# Side-chain swaps in an antibody Fv against very short patch repair endonuclease

The target is very short patch repair endonuclease, a bacterial enzyme that nicks DNA at T:G mismatches. The modelled site spans two helices and neighbouring strands and loops.

Target sequence: MADTFSAEQRSEIMRRVRGRDTSAEWRLRRALWARGLRGYRIDSRRLPGRPDAAYSRWKLAIFVDGCFWHGCPDHCRMPNSNRAYWEAKIGRNIARDRRTDAELASMGWRVLRIWEHEVKADPAAAAMKAERALRRQKAILHSK

Starting Fv: VH: QVQLQESGPGLVAPSQSLSITCTVSGFSLILTFINWVRQPPGKGLEWLGMILTPLLKSYNSALKSRLSISKDNSKSQVFLKMNSLHTDDTARYYCARDNHRYLDYWGQGTTLTVSS VL: DIVLTQSPASLSASVGETVTITCRASGNLGYYIAWYQQKQGKSPQLLVYSNHDLFDGVPSRFSGSGSGTQYSLKINSLQPEDFGSYYCQHESLYTVTFGGGTKLEIK

Here is the predicted structure of the unmutated complex.
């Protein structure tokens, strides 16, 4: 048990070091914070798909989709070797994303998916998309 | 740049079969849903089907008995086949790229006329 | 299967007016609605996705709104280049549906 958690801890540390200032998730969170869009939860285990940011009061779930793992049309670079394996694996991820979207929608949540490359190119524009989605959700709640 | 281009026979007799090719460029076809949509003269858009992989396809339920969609990733091509053509199948046929459930780029379309 | 009913089927308006096109759904769309413009003789072009996000290069006079089963496309300060047909679209679990369309004529 202790050795298993220690290995996971080492993996987590390496991920943090490598991706801290350049990860799409981190860039989006900084941009959200800079716009005053605080109060989101990270790693919401109770929501389908574990959104990268979740505003429970306004029922807005935000996903930053990695371009490789979620099949970005413009930026998914399929490895040359073992193409059938990777096609099946990434195809399953794409199918799961659509099921997750449908499940969240049935729970009354709005889903916003933003490609990793979009966040990295313009984190402020990505945060503006989130702000517009939040304003719409707030308006819906106030009208009820 | 992202481009889709349809090519087909133009004119086909009733009861024959149709094969239309969508050739794409400027993006990776292998993990991109491609949709087929048709539009009869003076009428609205009708979705025909979509394909991501040979094992992940979907068809318009009213037409699925006559439709087959396939792809060749090495040629950057998607194929629409429709059997047992009627004059009602006269339409402009489009292929379109799916991006997060929305059709962001469309081909110019190719016209099919089904006539005796 | 979701059915999308657009209204009106056709609409005439003058340059500078504001127009609204409605798309009613037979079930909750969960904000998964897009709007397309089709000029005569041309392919459809994406205007709005995810209910209210503008596609690249679309003027800010276009806006989408709505929730549940009722959605709208609004065009503020109508321009001559805005005439043509407009379609709403939804996708649910690999099934795509279009509305019947709205023809917008200037004048």
């Amino acid at each position: 048990m202790a050795d298993t958690f220690s290995a996971e801890q080492r993996s987590e540390i390496m991920r943090r070091v490598r991706g801290r200032d350049t990860s799409a998730e981190w860039r989006l969170r900084r941009a959200l914070w800079a716009r005053g869009l605080r109060g989101y939860r990270i790693d919401s285990r109770r929501l389908p798909g574990r959104p990268d940011a979740a505003y429970s009061r306004w029922k807005l779930a935000i996903f930053v989709d990695g371009c490789f793992w979620h099949g970005c049309p413009d930026h998914c670079r399929m490895p040359n070797s073992n193409r059938a394996y990777w096609e099946a694996k990434i195809g399953r991820n794409i199918a799961r994303d659509r099921r997750t979207d449908a499940e969240l929608a049935s729970m009354g949540w709005r889903v916003l998916r933003i490609w990793e490359h979009e966040v990295k190119a313009d984190p402020a524009a990505a945060a503006m998309k989130a702000e517009r989605a939040l304003r719409r959700q707030k308006a819906i709640l106030h009208s009820k | 740049q992202v481009q889709l281009q349809e090519s087909g026979p133009g004119l086909v007799a009733p009861s024959q079969s149709l094969s239309i090719t969508c050739t794409v460029s400027g993006f990776s076809l292998i993990l991109t849903f491609i949709n087929w949509v048709r539009q009869p003269p003076g009428k609205g858009l009708e979705w025909l089907g979509m394909i991501l992989t040979p094992l992940l396809k979907s068809y318009n339920s009213a037409l699925k008995s006559r439709l087959s969609i396939s792809k060749d990733n090495s040629k950057s091509q998607v194929f629409l086949k429709m059997n047992s053509l009627h004059t009602d199948d006269t339409a402009r046929y489009y292929c379109a790229r799916d991006n997060h459930r929305y059709l962001d780029y469309w081909g110019q379309g190719t016209t099919l006329t089904v006539s005796s | 299967d979701i059915v999308l009913t657009q209204s009106p089927a056709s609409l005439s308006a003058s340059v500078g007016e504001t127009v609204t096109i409605t798309c009613r759904a037979s079930g909750n769309l969960g904000y998964y609605i897009a709007w397309y413009q089709q000029k005569q003789g041309k392919s459809p072009q994406l205007l709005v996705y995810s209910n209210h996000d503008l596609f690249d290069g679309v003027p800010s006079r276009f806006s989408g709104s709505g929730s549940g089963t009722q959605y709208s496309l609004k065009i503020n300060s109508l321009q001559p280049e805005d005439f043509g047909s407009y379609y709403c679209q939804h996708e649910s679990l690999y099934t795509v549906t279009f509305g019947g369309g709205t023809k917008l004529e200037i004048k």

Every structure and outcome here reflects a computational prediction of the interface, not a laboratory measurement. Antibody residues are marked heavy or light, and all others belong to the target. Numbering runs sequentially along each chain.

## Heavy D98A, heavy R101H and light L93P

The starting Fv is the first working design. Its heavy Asp98 forms a salt bridge with target Arg98, heavy Arg101 lies against Arg98 and pairs with Asp101, and light Leu93 rests on Arg99 and Ala102. Of the two, the working design and this variant, neither is predicted to be the better binder.

Those salt bridges go, but heavy His101 hydrogen-bonds to Asp101, heavy His100 gains a backbone hydrogen bond to Arg98, and light Pro93 still meets Ala102. Gains may offset losses. The swaps are not kept.

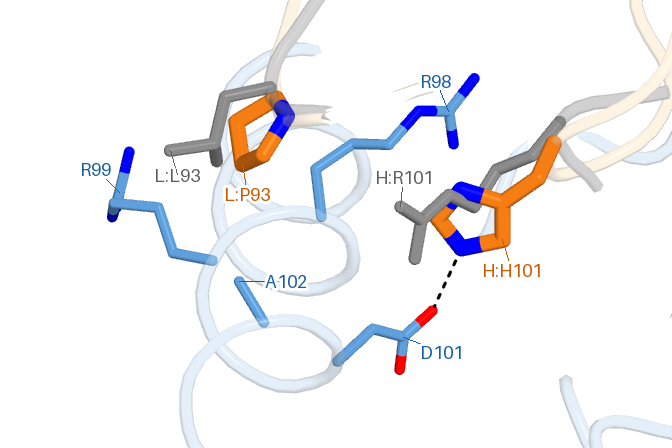
Heavy R101H and light L93P by target Arg98, Arg99, Asp101 and Ala102, with old side chains gray, new ones orange and target residues blue. Throughout, dashed lines are the polar contacts of just the one model drawn; a bond that most other predictions lack is treated as absent in the text.

## Light D53E

Light Asp53, in CDR-L2, forms a salt bridge with target Arg132. All told, the D53E variant is predicted to bind more strongly.

Glutamate makes the same bridge, and its extra methylene may let the charges meet with less strain. The swap joins the working design.

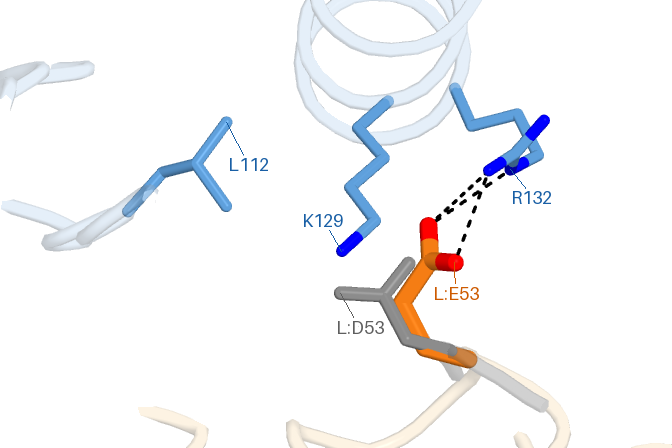
Light D53E with target Leu112, Lys129 and Arg132.

## Heavy T32V

Heavy Thr32, in CDR-H1, sits against Pro73 in a target loop. With valine there, predicted binding improves over the working design.

Valine keeps the contact and heavy Asn99 also settles on Pro73, though heavy Ser28 loses its backbone hydrogen bond there. A methyl probably suits the nonpolar proline ring better than a hydroxyl does. The swap is carried forward.

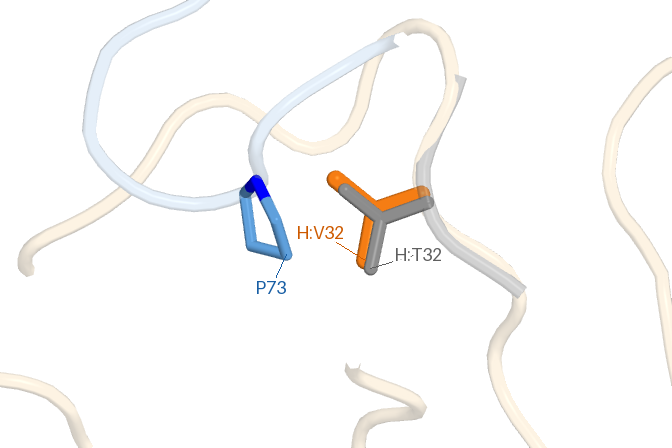
Heavy T32V with target Pro73.

## Light Y31F, H52D and S92N

Light Tyr31 lies against target Arg110, Gln137 and Ile140, hydrogen-bonding to Gln137. Light His52 hydrogen-bonds to Arg110 and touches Ala133 and Arg136, while light Ser92 has no lasting partner. This variant should bind less avidly than the working design.

Light Phe31 keeps the packing but loses the hydrogen bond, and light Asp52 forms salt bridges with Arg110 and Arg136. The missing hydroxyl may matter, but this variant cannot separate the swaps' effects. None is kept.

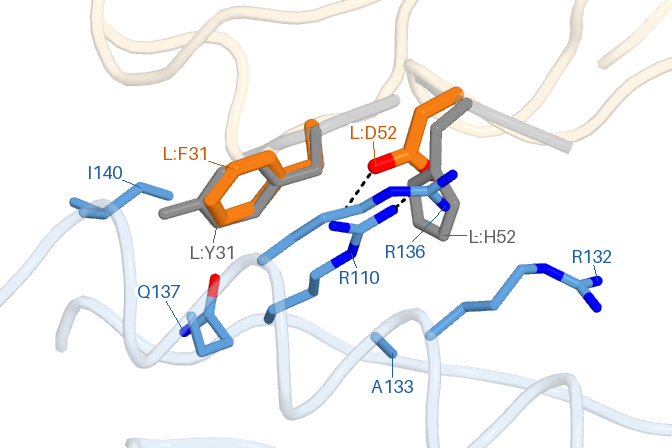
Light Y31F and H52D with target Arg110, Arg136, Gln137 and Ile140.

## Heavy L31F

Heavy Leu31, in CDR-H1, nestles among target Met78, Glu87, Ile90 and Ile94. Once L31F is introduced, the modelled interaction weakens.

The ring additionally reaches Gly71 and Cys76, but packing is lost between heavy His100 and Asp65 and between light Leu93 and Ala102. In this background, the added bulk may shift the Fv unfavorably. Leucine stays.

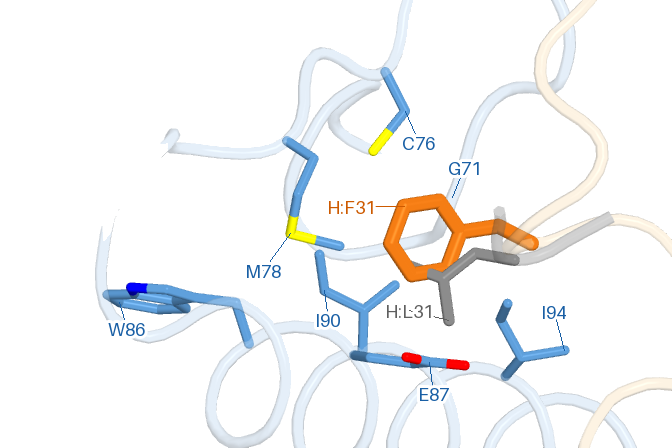
Heavy L31F with target Gly71, Cys76, Met78, Glu87, Ile90 and Ile94.

## Heavy L31F, T53N and L55E

The swap at heavy Leu31 now comes with two in CDR-H2, where heavy Thr53 grazes target Glu87 and heavy Leu55 makes no stable contact. In this variant, predicted binding is preserved.

Heavy Phe31 reaches Gly71 and Cys76 while holding Ile94. Heavy Asn53 only brushes Gly91, and heavy Glu55 finds no partner. Together the CDR-H2 swaps seem to offset the ring's cost, though their own contacts do not show how. The working design is unchanged.

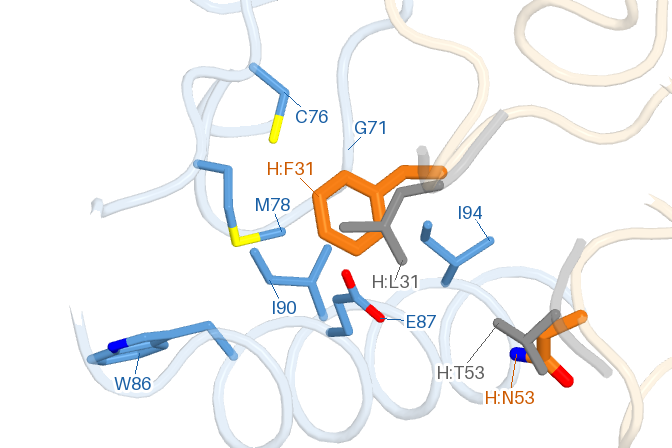
Heavy L31F and T53N with target Gly71, Cys76, Met78, Glu87, Ile90 and Ile94.

## Heavy L31I, heavy N99G and light Y31I

Heavy Leu31 covers the patch around target Ile90, heavy Asn99 touches Pro73 and hydrogen-bonds to Trp115, and light Tyr31 lies across Arg110, Gln137 and Ile140. Of the two designs, the working design is by far the better predicted binder.

The variant cannot be placed reliably on the target, so its contacts offer no explanation. Disturbing three contact loops at once may remove too much support. The swaps are dropped.

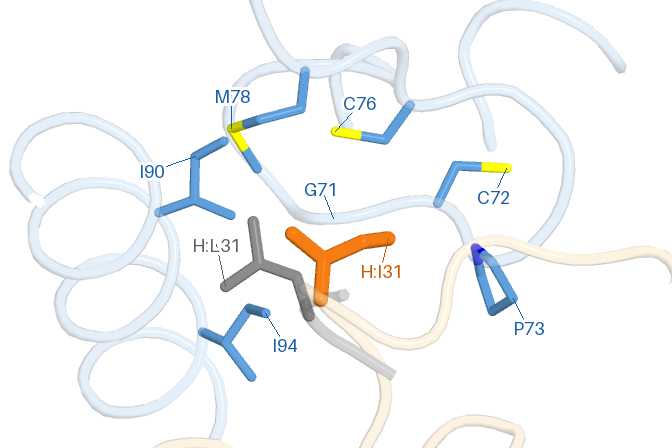
Heavy L31I with target Pro73, Cys76, Met78, Ile90 and Ile94.

## Light S92N

Light Ser92, in CDR-L3, has no consistent contact with the target. All told, the S92N variant is expected to bind more weakly.

Asparagine has none either. Other contacts shift, with heavy Phe33 leaving Ile94 and light Leu93 moving from Ala102 to Arg98, so the effect is probably indirect. Serine stays.

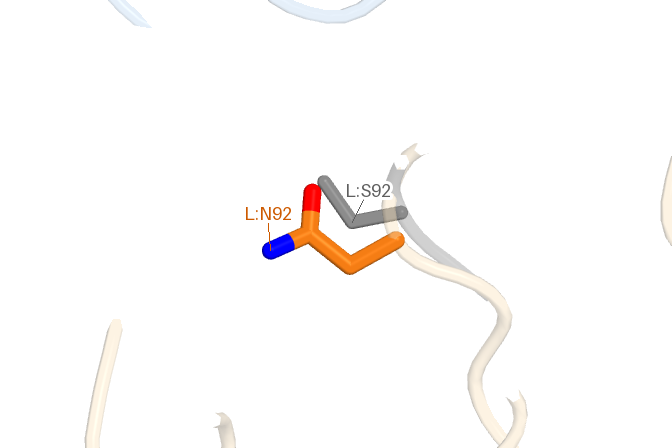
Light S92N, with no target residue near enough to draw.

## Heavy F27G, heavy L52V and light E53Y

Heavy Phe27 skims target Pro73, heavy Leu52 leans on Ile94, and light Glu53 pairs with Arg132. With these swaps, predicted binding deteriorates sharply versus the working design.

Light Tyr53 lies along Leu112, Lys129 and Arg132 and hydrogen-bonds to the Lys129 backbone, but the salt bridge is gone. Heavy Val52 no longer reaches Ile94, and heavy Gly27 may loosen CDR-H1. Any of these could contribute, and none is kept.

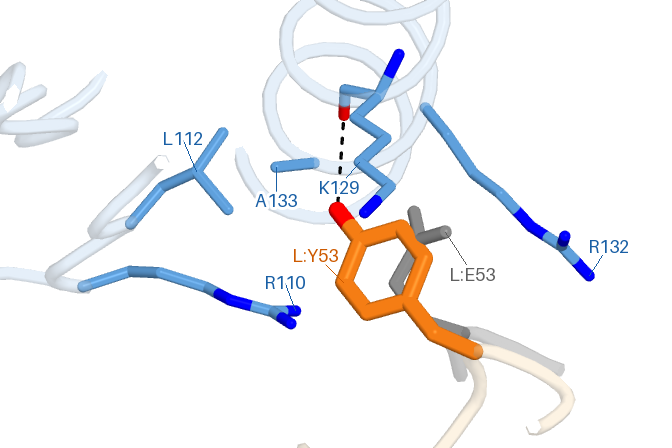
Light E53Y with target Leu112, Lys129 and Arg132.

## Light L93A

Light Leu93, in CDR-L3, rests on Arg99 and Ala102 of a target helix. The Fv with L93A should bind less avidly than the working design.

Alanine makes no stable contact, probably because it is too short to reach the helix. Leucine is retained.

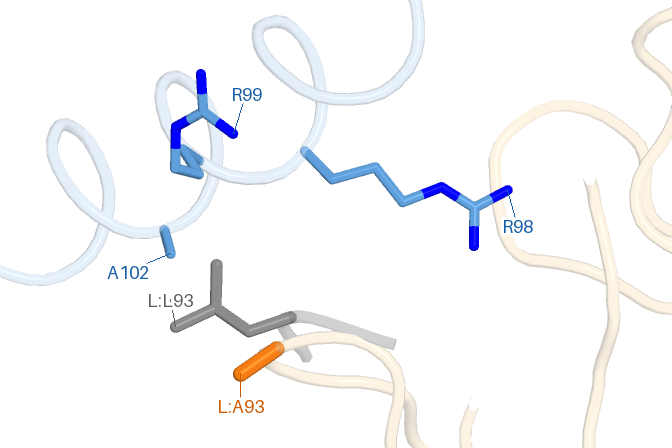
Light L93A with target Arg98, Arg99 and Ala102.

## Light Y32L

Light Tyr32, in CDR-L1, hydrogen-bonds to target Asp101 and presses against it and Val111. Once Y32L is introduced, the computed interaction weakens.

Leucine touches only Ala105, and heavy Leu31 slips off Met78 and Glu87. Losing a polar partner for Asp101 is a plausible cause. The swap is discarded.

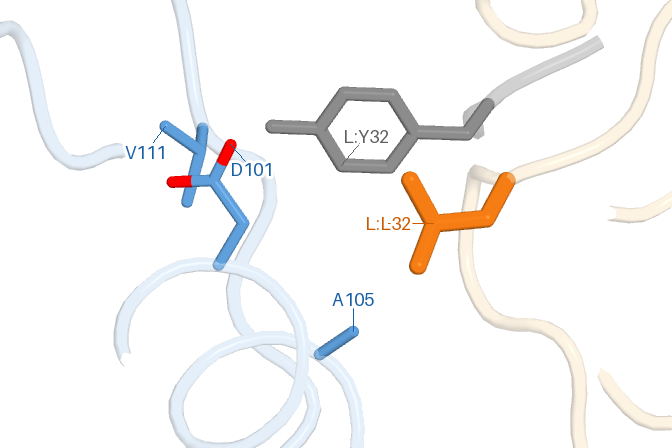
Light Y32L with target Asp101, Ala105 and Val111.

## Light E91Y

Light Glu91, in CDR-L3, forms a salt bridge with target Arg98. In the E91Y variant, predicted binding is diminished.

Tyrosine lies against Arg98 and hydrogen-bonds to it, but a neutral ring apparently cannot replace the charge pair. Glutamate stays.

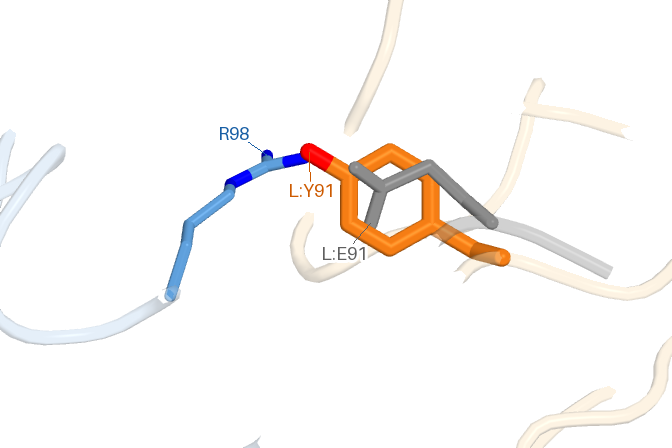
Light E91Y with target Arg98.

## Light Y32Q

Here glutamine replaces light Tyr32, the partner of target Asp101 and Val111. Of the two, the working design and the Y32Q variant, the better predicted binder is the working design.

Glutamine merely brushes Val111 and makes no bond to Asp101, which suggests that polarity helps only when the side chain is placed to use it. The working design is unchanged.

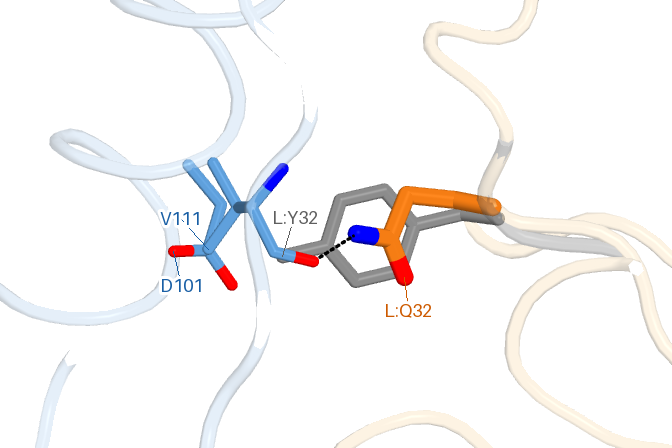
Light Y32Q with target Asp101 and Val111.

## Heavy L31F, light Y32Q and light N51A

Heavy Leu31 contacts target Met78, Glu87, Ile90 and Ile94, light Tyr32 holds Asp101 and Val111, and light Asn51 in CDR-L2 grazes Arg110. All told, this variant is predicted to bind more strongly.

Heavy Phe31 adds Gly71 and Cys76 while keeping Ile94. Light Gln32 now hydrogen-bonds to the Asp101 backbone and touches Ala105, and light Ala51 has no stable contact. Nearby, light Tyr31 gains Trp109 and light His52 gains a backbone hydrogen bond to Arg136, although heavy Arg97 loses its salt bridge with Asp74.

L31F and Y32Q each lower predicted binding alone, so the combination may let the Fv seat differently. N51A is never tested alone and cannot take the credit. All three swaps enter the working design.

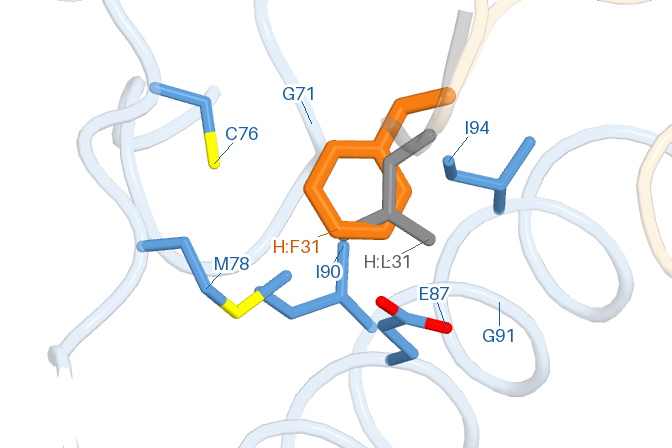
Heavy L31F with target Gly71, Cys76, Met78, Glu87, Ile90 and Ile94.

## Heavy F31L, heavy H100W and light H52D

Heavy Phe31 spans the patch from target Gly71 to Ile94, heavy His100 in CDR-H3 rests on Trp115, and light His52 hydrogen-bonds to Arg110 and Arg136. With these swaps, predicted binding holds steady versus the working design.

Heavy Leu31 keeps only Glu87, Ile90 and Ile94, heavy Trp100 lies on Asp97 and Arg98, and light Asp52 forms salt bridges with Arg110 and Arg136. The new contacts may balance the lost loop packing. The swaps are not adopted.

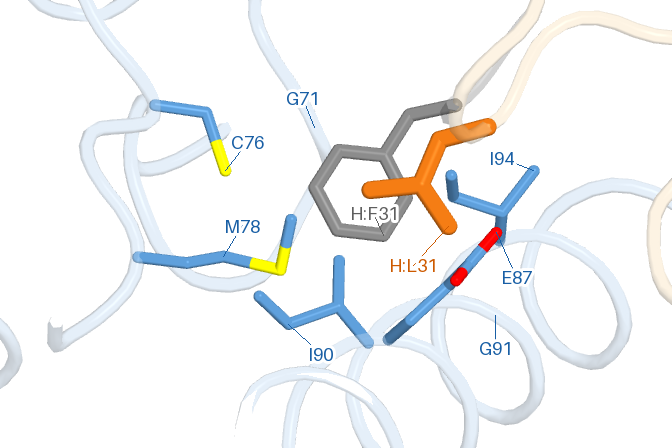
Heavy F31L with target Gly71, Cys76, Met78, Glu87, Ile90 and Ile94.

## The resulting design and the target's preferences

The best design carries heavy L31F and T32V with light Y32Q, N51A and D53E. It is predicted to bind far better than the starting Fv, with moderate confidence in the modelled interface.

Final Fv: VH: QVQLQESGPGLVAPSQSLSITCTVSGFSLIFVFINWVRQPPGKGLEWLGMILTPLLKSYNSALKSRLSISKDNSKSQVFLKMNSLHTDDTARYYCARDNHRYLDYWGQGTTLTVSS VL: DIVLTQSPASLSASVGETVTITCRASGNLGYQIAWYQQKQGKSPQLLVYSAHELFDGVPSRFSGSGSGTQYSLKINSLQPEDFGSYYCQHESLYTVTFGGGTKLEIK

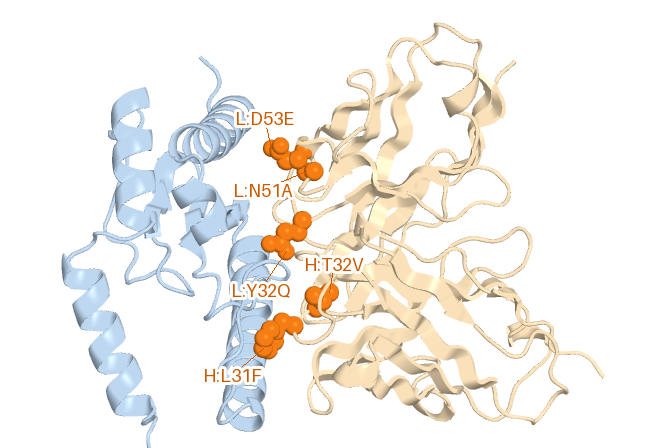
The whole final complex, with the target pale blue, the Fv pale orange and side chains that differ from the start as orange spheres.

The predictions favor acidic side chains opposite the target's helical arginines: light Glu91 for Arg98, and glutamate over aspartate at light 53 for Arg132. They favor nonpolar packing by heavy Val32 on Pro73 and by light Leu93 on Arg99 and Ala102. Heavy 31 suits a hydrophobic residue covering Met78, Ile90 and Ile94, and light 32 a side chain that hydrogen-bonds to Asp101. Phenylalanine and glutamine at those positions come out ahead only together and alongside light Ala51.

Light Tyr31 also carries the modelled interface, although its role is never isolated. The predictions argue against replacing the acid at light 91 with tyrosine, trimming light 93 to alanine, placing leucine at light 32 or putting asparagine at light 92.